How does a small helical protein hold on to a surface that mixes oily rings with charged groups? The site here, on an SRPBCC domain-containing protein from Actinomycetes, sets a tryptophan, a phenylalanine and several prolines among acidic and basic side chains. Covering the oily groups is generally favorable, while pulling water off the charges has a cost.

The target sequence: MTIVHDDHPTPDGPTPASTRHVTRVAAPTERVFWAFVNLDLVKPKDHNLLEVPIEETVVEPRPGGAILDRGTDGSTCHWGTVETFEPPHRFAFRWHIGPDWQVSADPGRSSLVDVRFEPEGDGTLVTLTHLELDRHGEDWEDLRRSVDTDNGWPLYLARLEAAATADGDA

The starting minibinder, 66 residues long: SYLEGLSKSELEAAVYEVMNEMYRIIEEEGKEFTEEERETMREFAKALIEAGMPSLAAMLLDIMER

This is the structural model for those sequences.
Amino acid sequence: MTIVHDDHPTPDGPTPASTRHVTRVAAPTERVFWAFVNLDLVKPKDHNLLEVPIEETVVEPRPGGAILDRGTDGSTCHWGTVETFEPPHRFAFRWHIGPDWQVSADPGRSSLVDVRFEPEGDGTLVTLTHLELDRHGEDWEDLRRSVDTDNGWPLYLARLEAAATADGDA
Amino acid sequence: SYLEGLSKSELEAAVYEVMNEMYRIIEEEGKEFTEEERETMREFAKALIEAGMPSLAAMLLDIMER
């Protein structure tokens, strides 16, 4: 029996414009949802487009809300925009960082990160799908590849698990 | 206050539960927060700032302003 992996490119087929990561977190769904939304803890500080260290990452928790890094000198990088905010099950946001690792001024050159949180026993199944990557234009495949590395979405999900299960999972 | 006795992790967990309930009130019931609820949120925000979590405090206060 052949198992077809989601988002796996074939030798002769087009590269999918999406990638998908699934993990289970041993914590209640409400806790896992808000821990992910608290990107100040989940996003690594060295993932940084500012010229100074990141002091905080801010999420405005509503449709149209900003997702930004604020630097130690007060500078900001608006790298995301909330599209869907439906606690405790769904958080989706536009990703504005292109394959050149700069924020695009063109709002059409953005992709969608869609994160879903479903109860599974006494834990939570987290499905992160990064869609519409081809909207970034030239070299979008490089962005897709980068977010799939151990330093990309897998790192975010590992940090989520650590944040959601530390000391507070009782 | 009771909040001052919580570890950083315990405070985070309590705040997540509070934010989830706040959003449920707004989205599912279409209600505004009472002044008592707003005072509770301000106490949480103060505790978060004192615990070194100003981003989470800002998020809580943003929800309150709805």

All structures and binding outcomes here are computed predictions, with nothing measured at the bench. The binder meets the target mainly through its first and third helices. Every mutation is in the binder, and each mutant is compared with the template, the best design up to that point.

## Arginine at 58

Binder Ala58, in the third helix, has no steady contact with the target. How does p.Ala58Arg look for binding? Unremarkable: predicted binding is about the same, and the template stays. The arginine forms a salt bridge with target Glu56 and rests on Val58, but also approaches target Arg70. Repulsion there may cancel the gain.

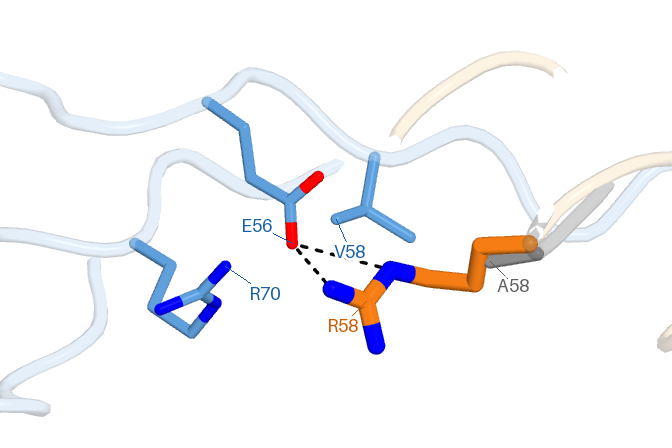
The p.Ala58Arg site with target Glu56, Val58 and Arg70; close-ups show the old side chain gray, the new one orange and target residues blue. Throughout, dashed lines are the polar contacts of just the one model drawn; the text follows the consensus of the predictions, so the two can differ.

## Tryptophan at 19

Met19, in the binder's first helix, lies against target Trp34. How would p.Met19Trp change engagement with the target? It sharply weakens predicted engagement and is dropped. No reliable binding mode emerges, but a rigid double ring plausibly cannot fit where a flexible chain does.

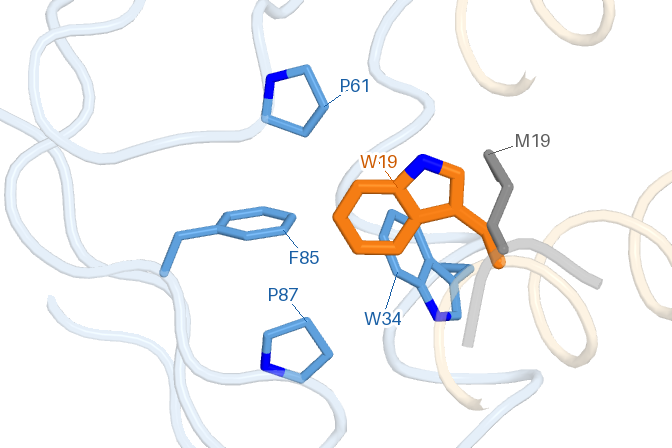
The p.Met19Trp mutant laid onto the template's pose, with target Trp34, Pro61, Phe85 and Pro87.

## Histidine at 16

Tyr16, on the same helix, covers target Trp34, Ala35 and Asn38 and hydrogen-bonds to Asn38. Would swapping the template for p.Tyr16His improve our hit? No, it is a large predicted setback, so tyrosine stays. The binder's placement becomes uncertain. Shorter and more polar, histidine probably cannot supply both the packing and the hydrogen bond.

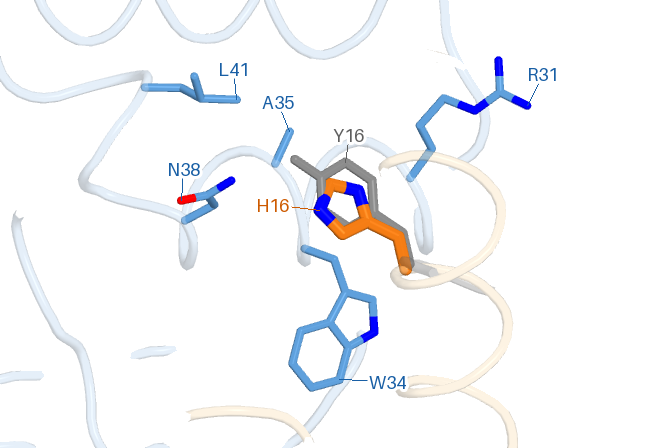
The p.Tyr16His site with target Arg31, Trp34, Ala35, Asn38 and Leu41.

## Glutamine at 19

Does p.Met19Gln, replacing the methionine against target Trp34, bring stronger binding? No, predicted binding weakens greatly, and the template stands. The complex has no dependable arrangement. Glutamine is close to methionine in size but polar, so together with the tryptophan result this suggests that both shape and oiliness matter here.

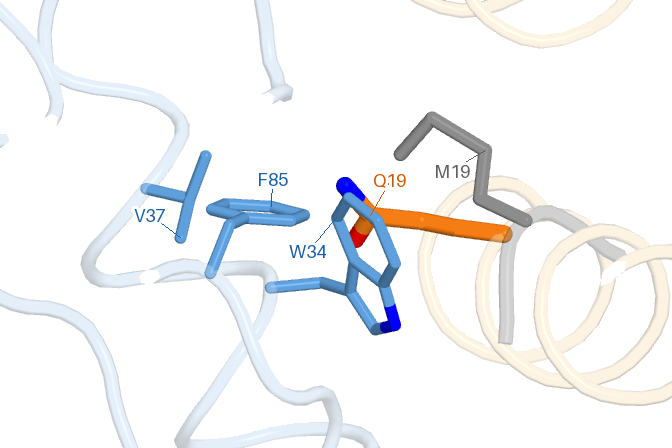
The p.Met19Gln mutant on the template's pose, with target Trp34, Val37 and Phe85.

## Positions 16 and 66

Binder Tyr16 spans target Trp34, Ala35 and Asn38, while the terminal Arg66 hydrogen-bonds to the backbone of target Pro61 and sits near the like charge of Arg62. Would p.Tyr16His with p.Arg66Glu bind any differently? Yes, far more weakly in the prediction, and neither is kept. There is no trustworthy pose. Glutamate might be expected to suit target Arg62, but the histidine alone does comparable damage, so we learn little about position 66.

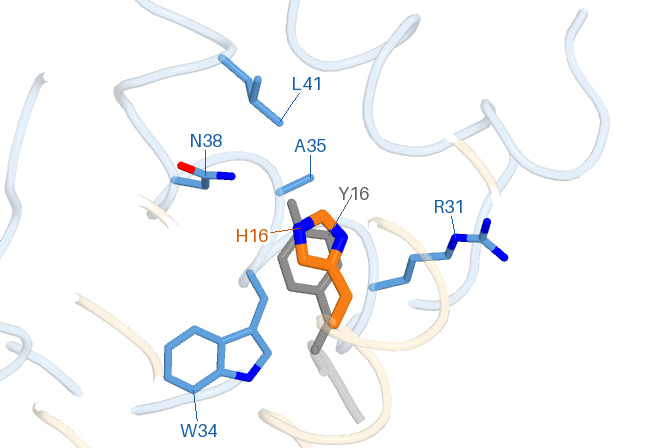
The p.Tyr16His site in this double mutant, with target Arg31, Trp34, Ala35, Asn38 and Leu41.

## Arginine at 54

Pro54, in the binder's third helix, only grazes target Glu56. How does p.Pro54Arg look? Promising: predicted binding improves, and this becomes the template. The arginine merely brushes target Glu55 and Glu56, so direct contact explains little. A positive charge near these acids may help through longer-range attraction.

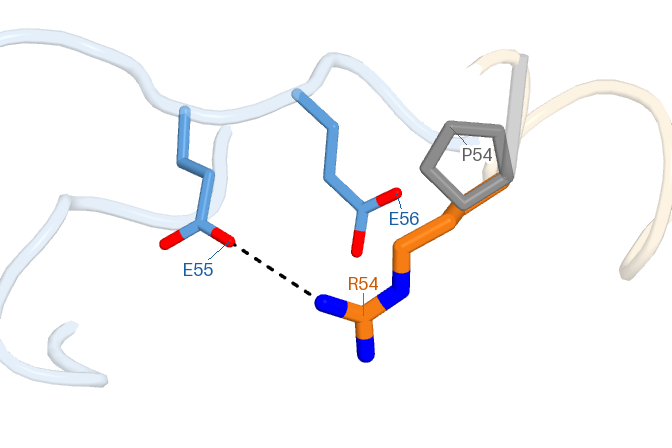
The p.Pro54Arg site with target Glu55 and Glu56.

## Phenylalanine at 13

Ala13, in the binder's first helix, makes faint contact with target Arg31. How would p.Ala13Phe change engagement? Predicted engagement falls steeply, and the template keeps alanine. Without a credible pose, the cause is unclear; the ring may be hard to accommodate in this particular background.

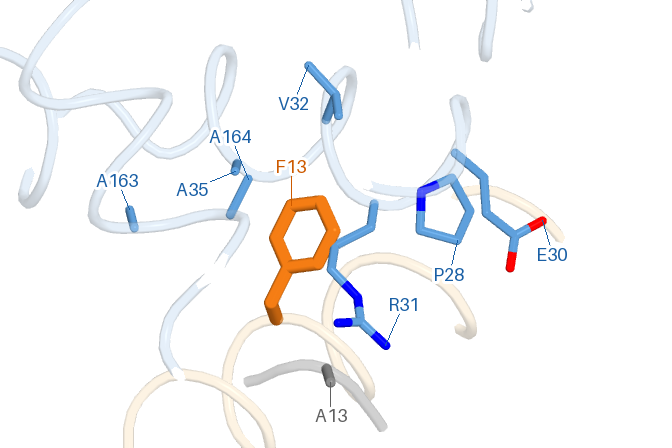
The p.Ala13Phe mutant on the template's pose, with target residues including Arg31, Ala163 and Ala164.

## Histidine at 7

Ser7, in a binder loop just before the first helix, skims target Asp169. Would moving to p.Ser7His improve our hit? No, it is a major predicted setback and is discarded. The binder finds no well-defined position. So faint a contact hardly explains this, though serines often stabilize the start of a helix, a job histidine may do less well.

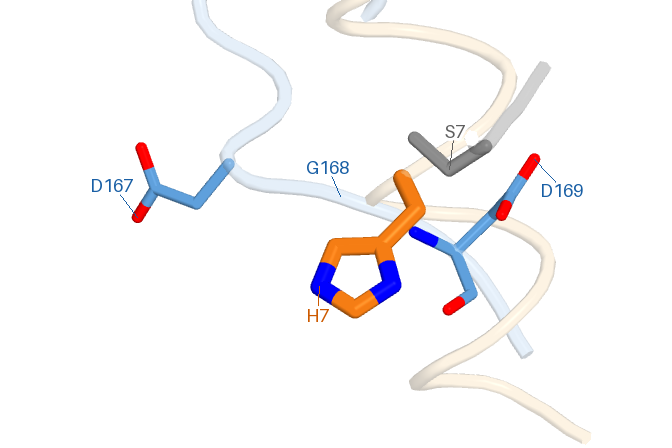
The p.Ser7His mutant on the template's pose, with target Asp167, Gly168 and Asp169.

## Alanine at 55

Ser55, in the binder's third helix, touches target Asp40 and Glu56, with a backbone hydrogen bond linking it to the latter. Does p.Ser55Ala bring stronger binding? Yes, stronger binding is predicted, and the mutation joins the template. Alanine keeps only the Asp40 contact, while binder Tyr16 now also reaches target Arg31. Alanine's preference for helices, or a small reseating of the binder, may outweigh the lost bond.

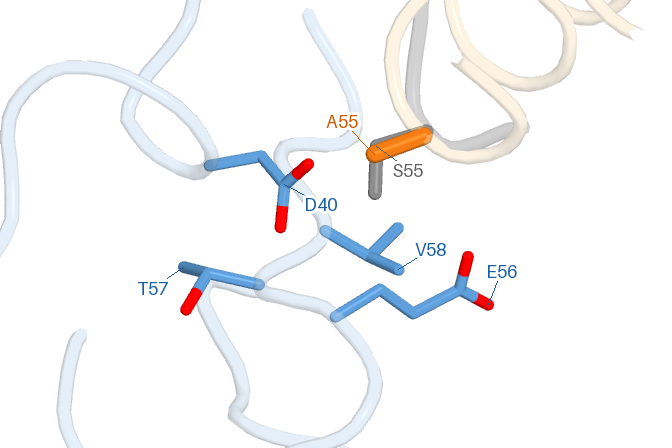
The p.Ser55Ala site with target Asp40, Glu56, Thr57 and Val58.

## Positions 13 and 62

Binder Ala13 hardly reaches target Arg31, and Asp62, in the third helix, rests on target Pro61 and forms a salt bridge with Arg62. Would p.Ala13Phe with p.Asp62Glu bind any differently? Yes, more strongly by prediction, and both enter the template.

Phe13 lies across target Arg31, Ala164 and Ala166, likely covering nonpolar surface that alanine leaves open. Glu62 keeps the aspartate's contacts and adds one with target Glu60, despite their like charges. Binder Arg66 is no longer close to target Arg62. Neither mutation can take the credit alone, and phenylalanine's changed fortunes could reflect Glu62, the newly inherited Ala55, or both.

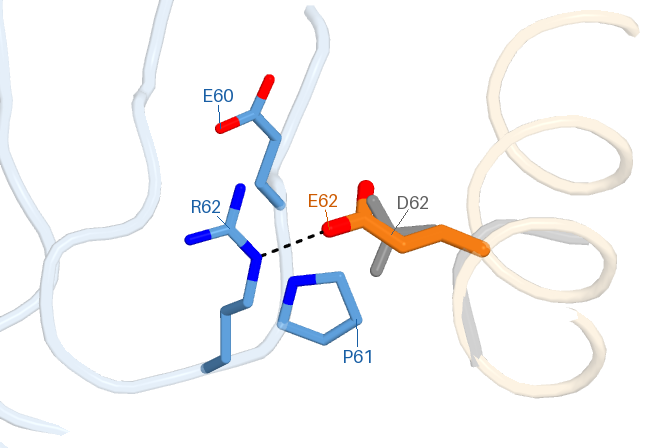
The p.Asp62Glu site with target Glu60, Pro61 and Arg62.

## Positions 13 and 63

Binder Phe13 covers target Arg31, Ala164 and Ala166; Ile63, in the third helix, contacts target Trp34 and Pro61. How do p.Phe13Trp and p.Ile63Phe look together? Poor: predicted binding deteriorates badly, and both are dropped. Trp13 trades the alanines for target Pro28, Phe63 loses Trp34, and binder Asn20 loses its hydrogen bond to Trp34. The extra bulk seems to disturb the fit, though either ring could be responsible.

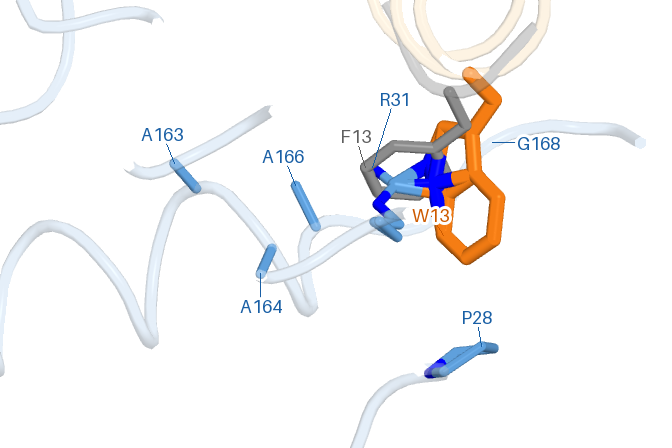
The p.Phe13Trp site with target residues including Pro28, Arg31, Ala164 and Ala166.

## Positions 7 and 20

Binder Ser7 grazes target Asp169, while Asn20, in the first helix, packs against and hydrogen-bonds to target Glu30 and Trp34. How would p.Ser7Thr with p.Asn20Ser change engagement? Predicted engagement is essentially unchanged, so the template stays. Thr7 has no lasting target contact. Ser20 still touches Glu30 and keeps the bond to Trp34, which may suffice in this pairing.

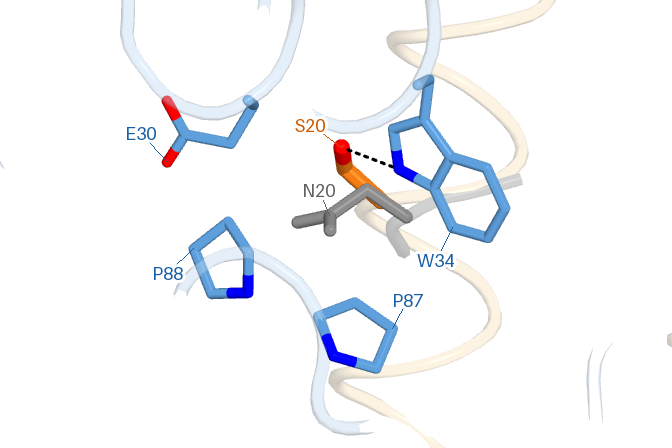
The p.Asn20Ser site with target Glu30, Trp34, Pro87 and Pro88.

## Glutamine at 53

Met53, in the loop before the binder's third helix, makes no steady target contact. Would switching to p.Met53Gln improve our hit? No, the prediction is a lateral move, and it is not adopted. Glutamine also stays clear of the target, which probably explains the tolerance, although binder Leu56 gains contact with target Asn38.

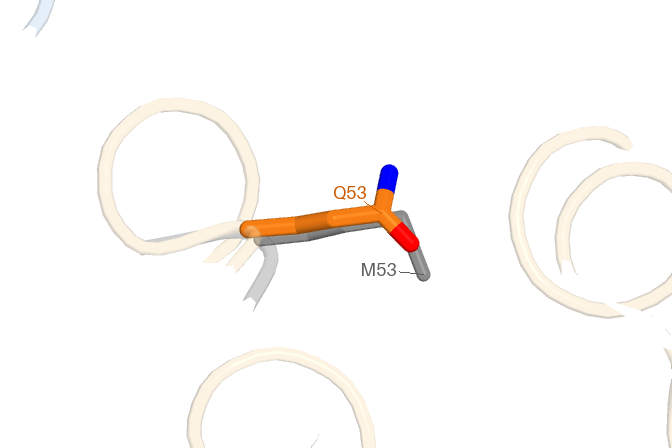
The p.Met53Gln site, with no target residue near enough to draw.

## Positions 58 and 66

Binder Ala58 stands clear of the target, and Arg66 now only brushes target Pro61 and Arg62. Does p.Ala58Arg with p.Arg66Gln bring stronger binding? No, predicted binding roughly matches the template, which is retained. Arg58 again pairs with target Glu56 while approaching Arg70, and Gln66 hydrogen-bonds to the backbone of target Pro61. Such bonds at the rim may gain little over bonds to water.

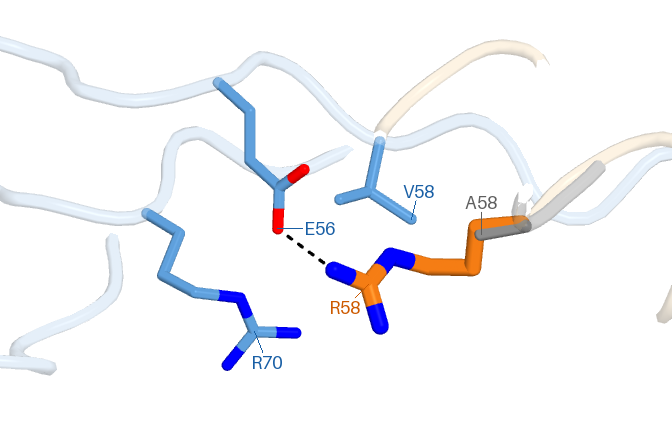
The p.Ala58Arg site in this double mutant, with target Glu56, Val58 and Arg70.

## Positions 19 and 23

In the binder's first helix, Met19 meets target Trp34 and Tyr23 rests on target Phe85 and Pro87. Would p.Met19Leu with p.Tyr23Trp bind any differently? Yes, much weaker binding is predicted, and neither is kept. The binder adopts a different pose, with Leu19 making no steady contact and Trp23 against target Arg62. Branching at 19, bulk at 23 or both may spoil the original fit.

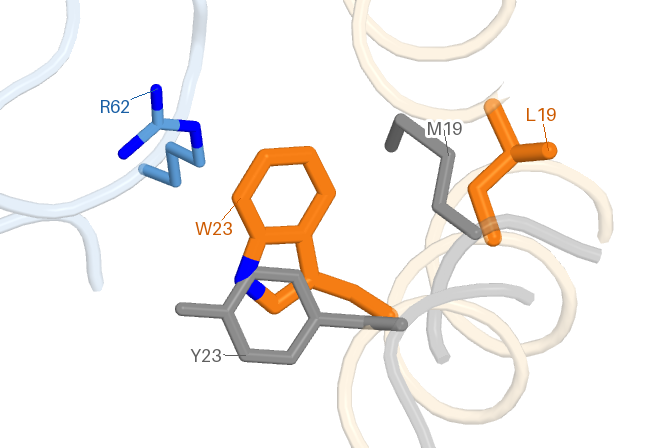
The p.Tyr23Trp and p.Met19Leu mutant with target Arg62, the old binder laid onto the new pose.

## Positions 53 and 59

Binder Met53 lies off the interface, whereas Met59, in the third helix, touches target Trp34, Val37 and Pro61. How does p.Met53Gln with p.Met59Ile look? Predicted binding holds about level, and the template stays. Ile59 keeps Val37 and Pro61 but loses Trp34; binder Ile63 loses target Pro61, and binder Leu56 gains target Asn38. Since Gln53 alone is neutral, position 59 seems to tolerate this shorter oily chain.

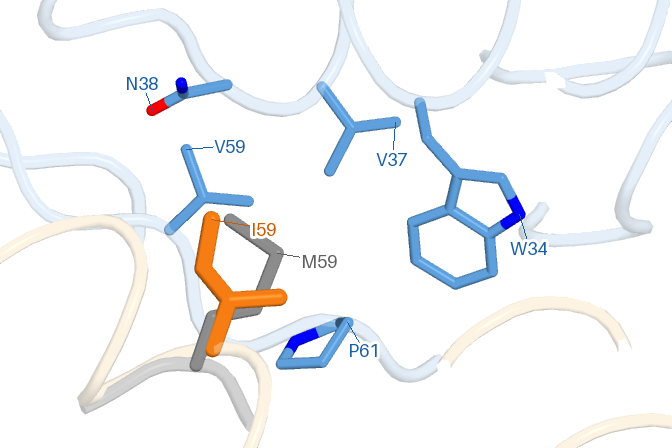
The p.Met59Ile site with target Trp34, Val37, Asn38, Val59 and Pro61.

## Serine at 20

Binder Asn20 packs against and hydrogen-bonds to target Glu30 and Trp34. How would p.Asn20Ser by itself change engagement? It weakens predicted engagement, so asparagine stays. Serine retains only the bond to Trp34, probably lacking the reach to hold Glu30 well. The earlier neutral pairing hints that Thr7 compensates, though it has no steady target contact to explain how.

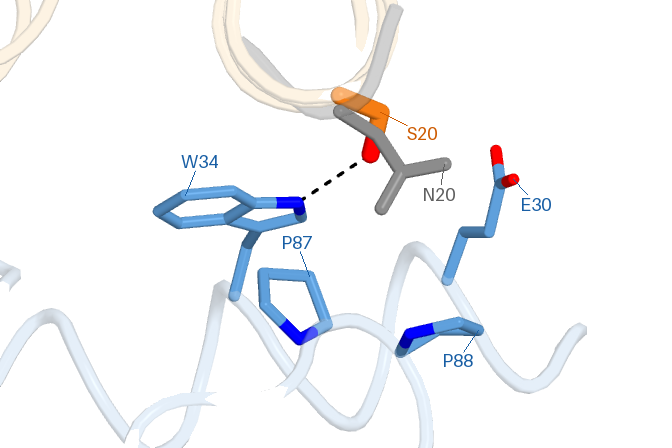
The lone p.Asn20Ser mutation with target Glu30, Trp34, Pro87 and Pro88.

## What this target wants

The best design carries p.Ala13Phe, p.Pro54Arg, p.Ser55Ala and p.Asp62Glu. It is predicted to bind far better than the start, with a confidently modelled interface.

Its sequence: SYLEGLSKSELEFAVYEVMNEMYRIIEEEGKEFTEEERETMREFAKALIEAGMRALAAMLLEIMER

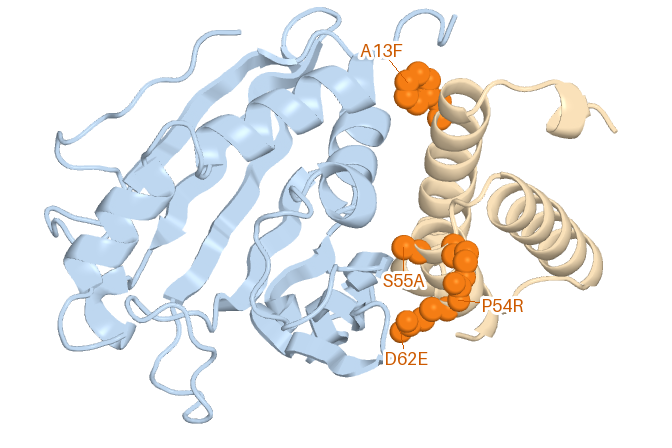
The final complex, with the target pale blue, the binder pale orange and side chains changed from the start as orange spheres.

The predictions favor a close fit around target Trp34. On the binder's first helix, that means Tyr16 for its ring and its bond to target Asn38, slender Met19, and Asn20 bonding to target Glu30 and Trp34. Binder Tyr23 extends the patch over target Phe85 and Pro87. Phe13 covers target Arg31, Ala164 and Ala166, but is favored only in the design that also has Ala55 and Glu62.

On the third helix, the predictions favor oily chains at 59 and 63, with methionine or isoleucine serving at 59, and a small alanine at 55. Charges match their neighbors: in the final model, binder Arg54 forms a salt bridge with target Glu55, and binder Glu62 with target Arg62. The changes tried at 53, 58 and 66 offer no predicted gain.

The predictions argue against histidine at 7 or 16, tryptophan or glutamine at 19, and serine alone at 20. They also disfavor enlarging 13 and 63 together, or pairing Leu19 with Trp23. Around target Trp34, they reward keeping the existing fit over adding bulk.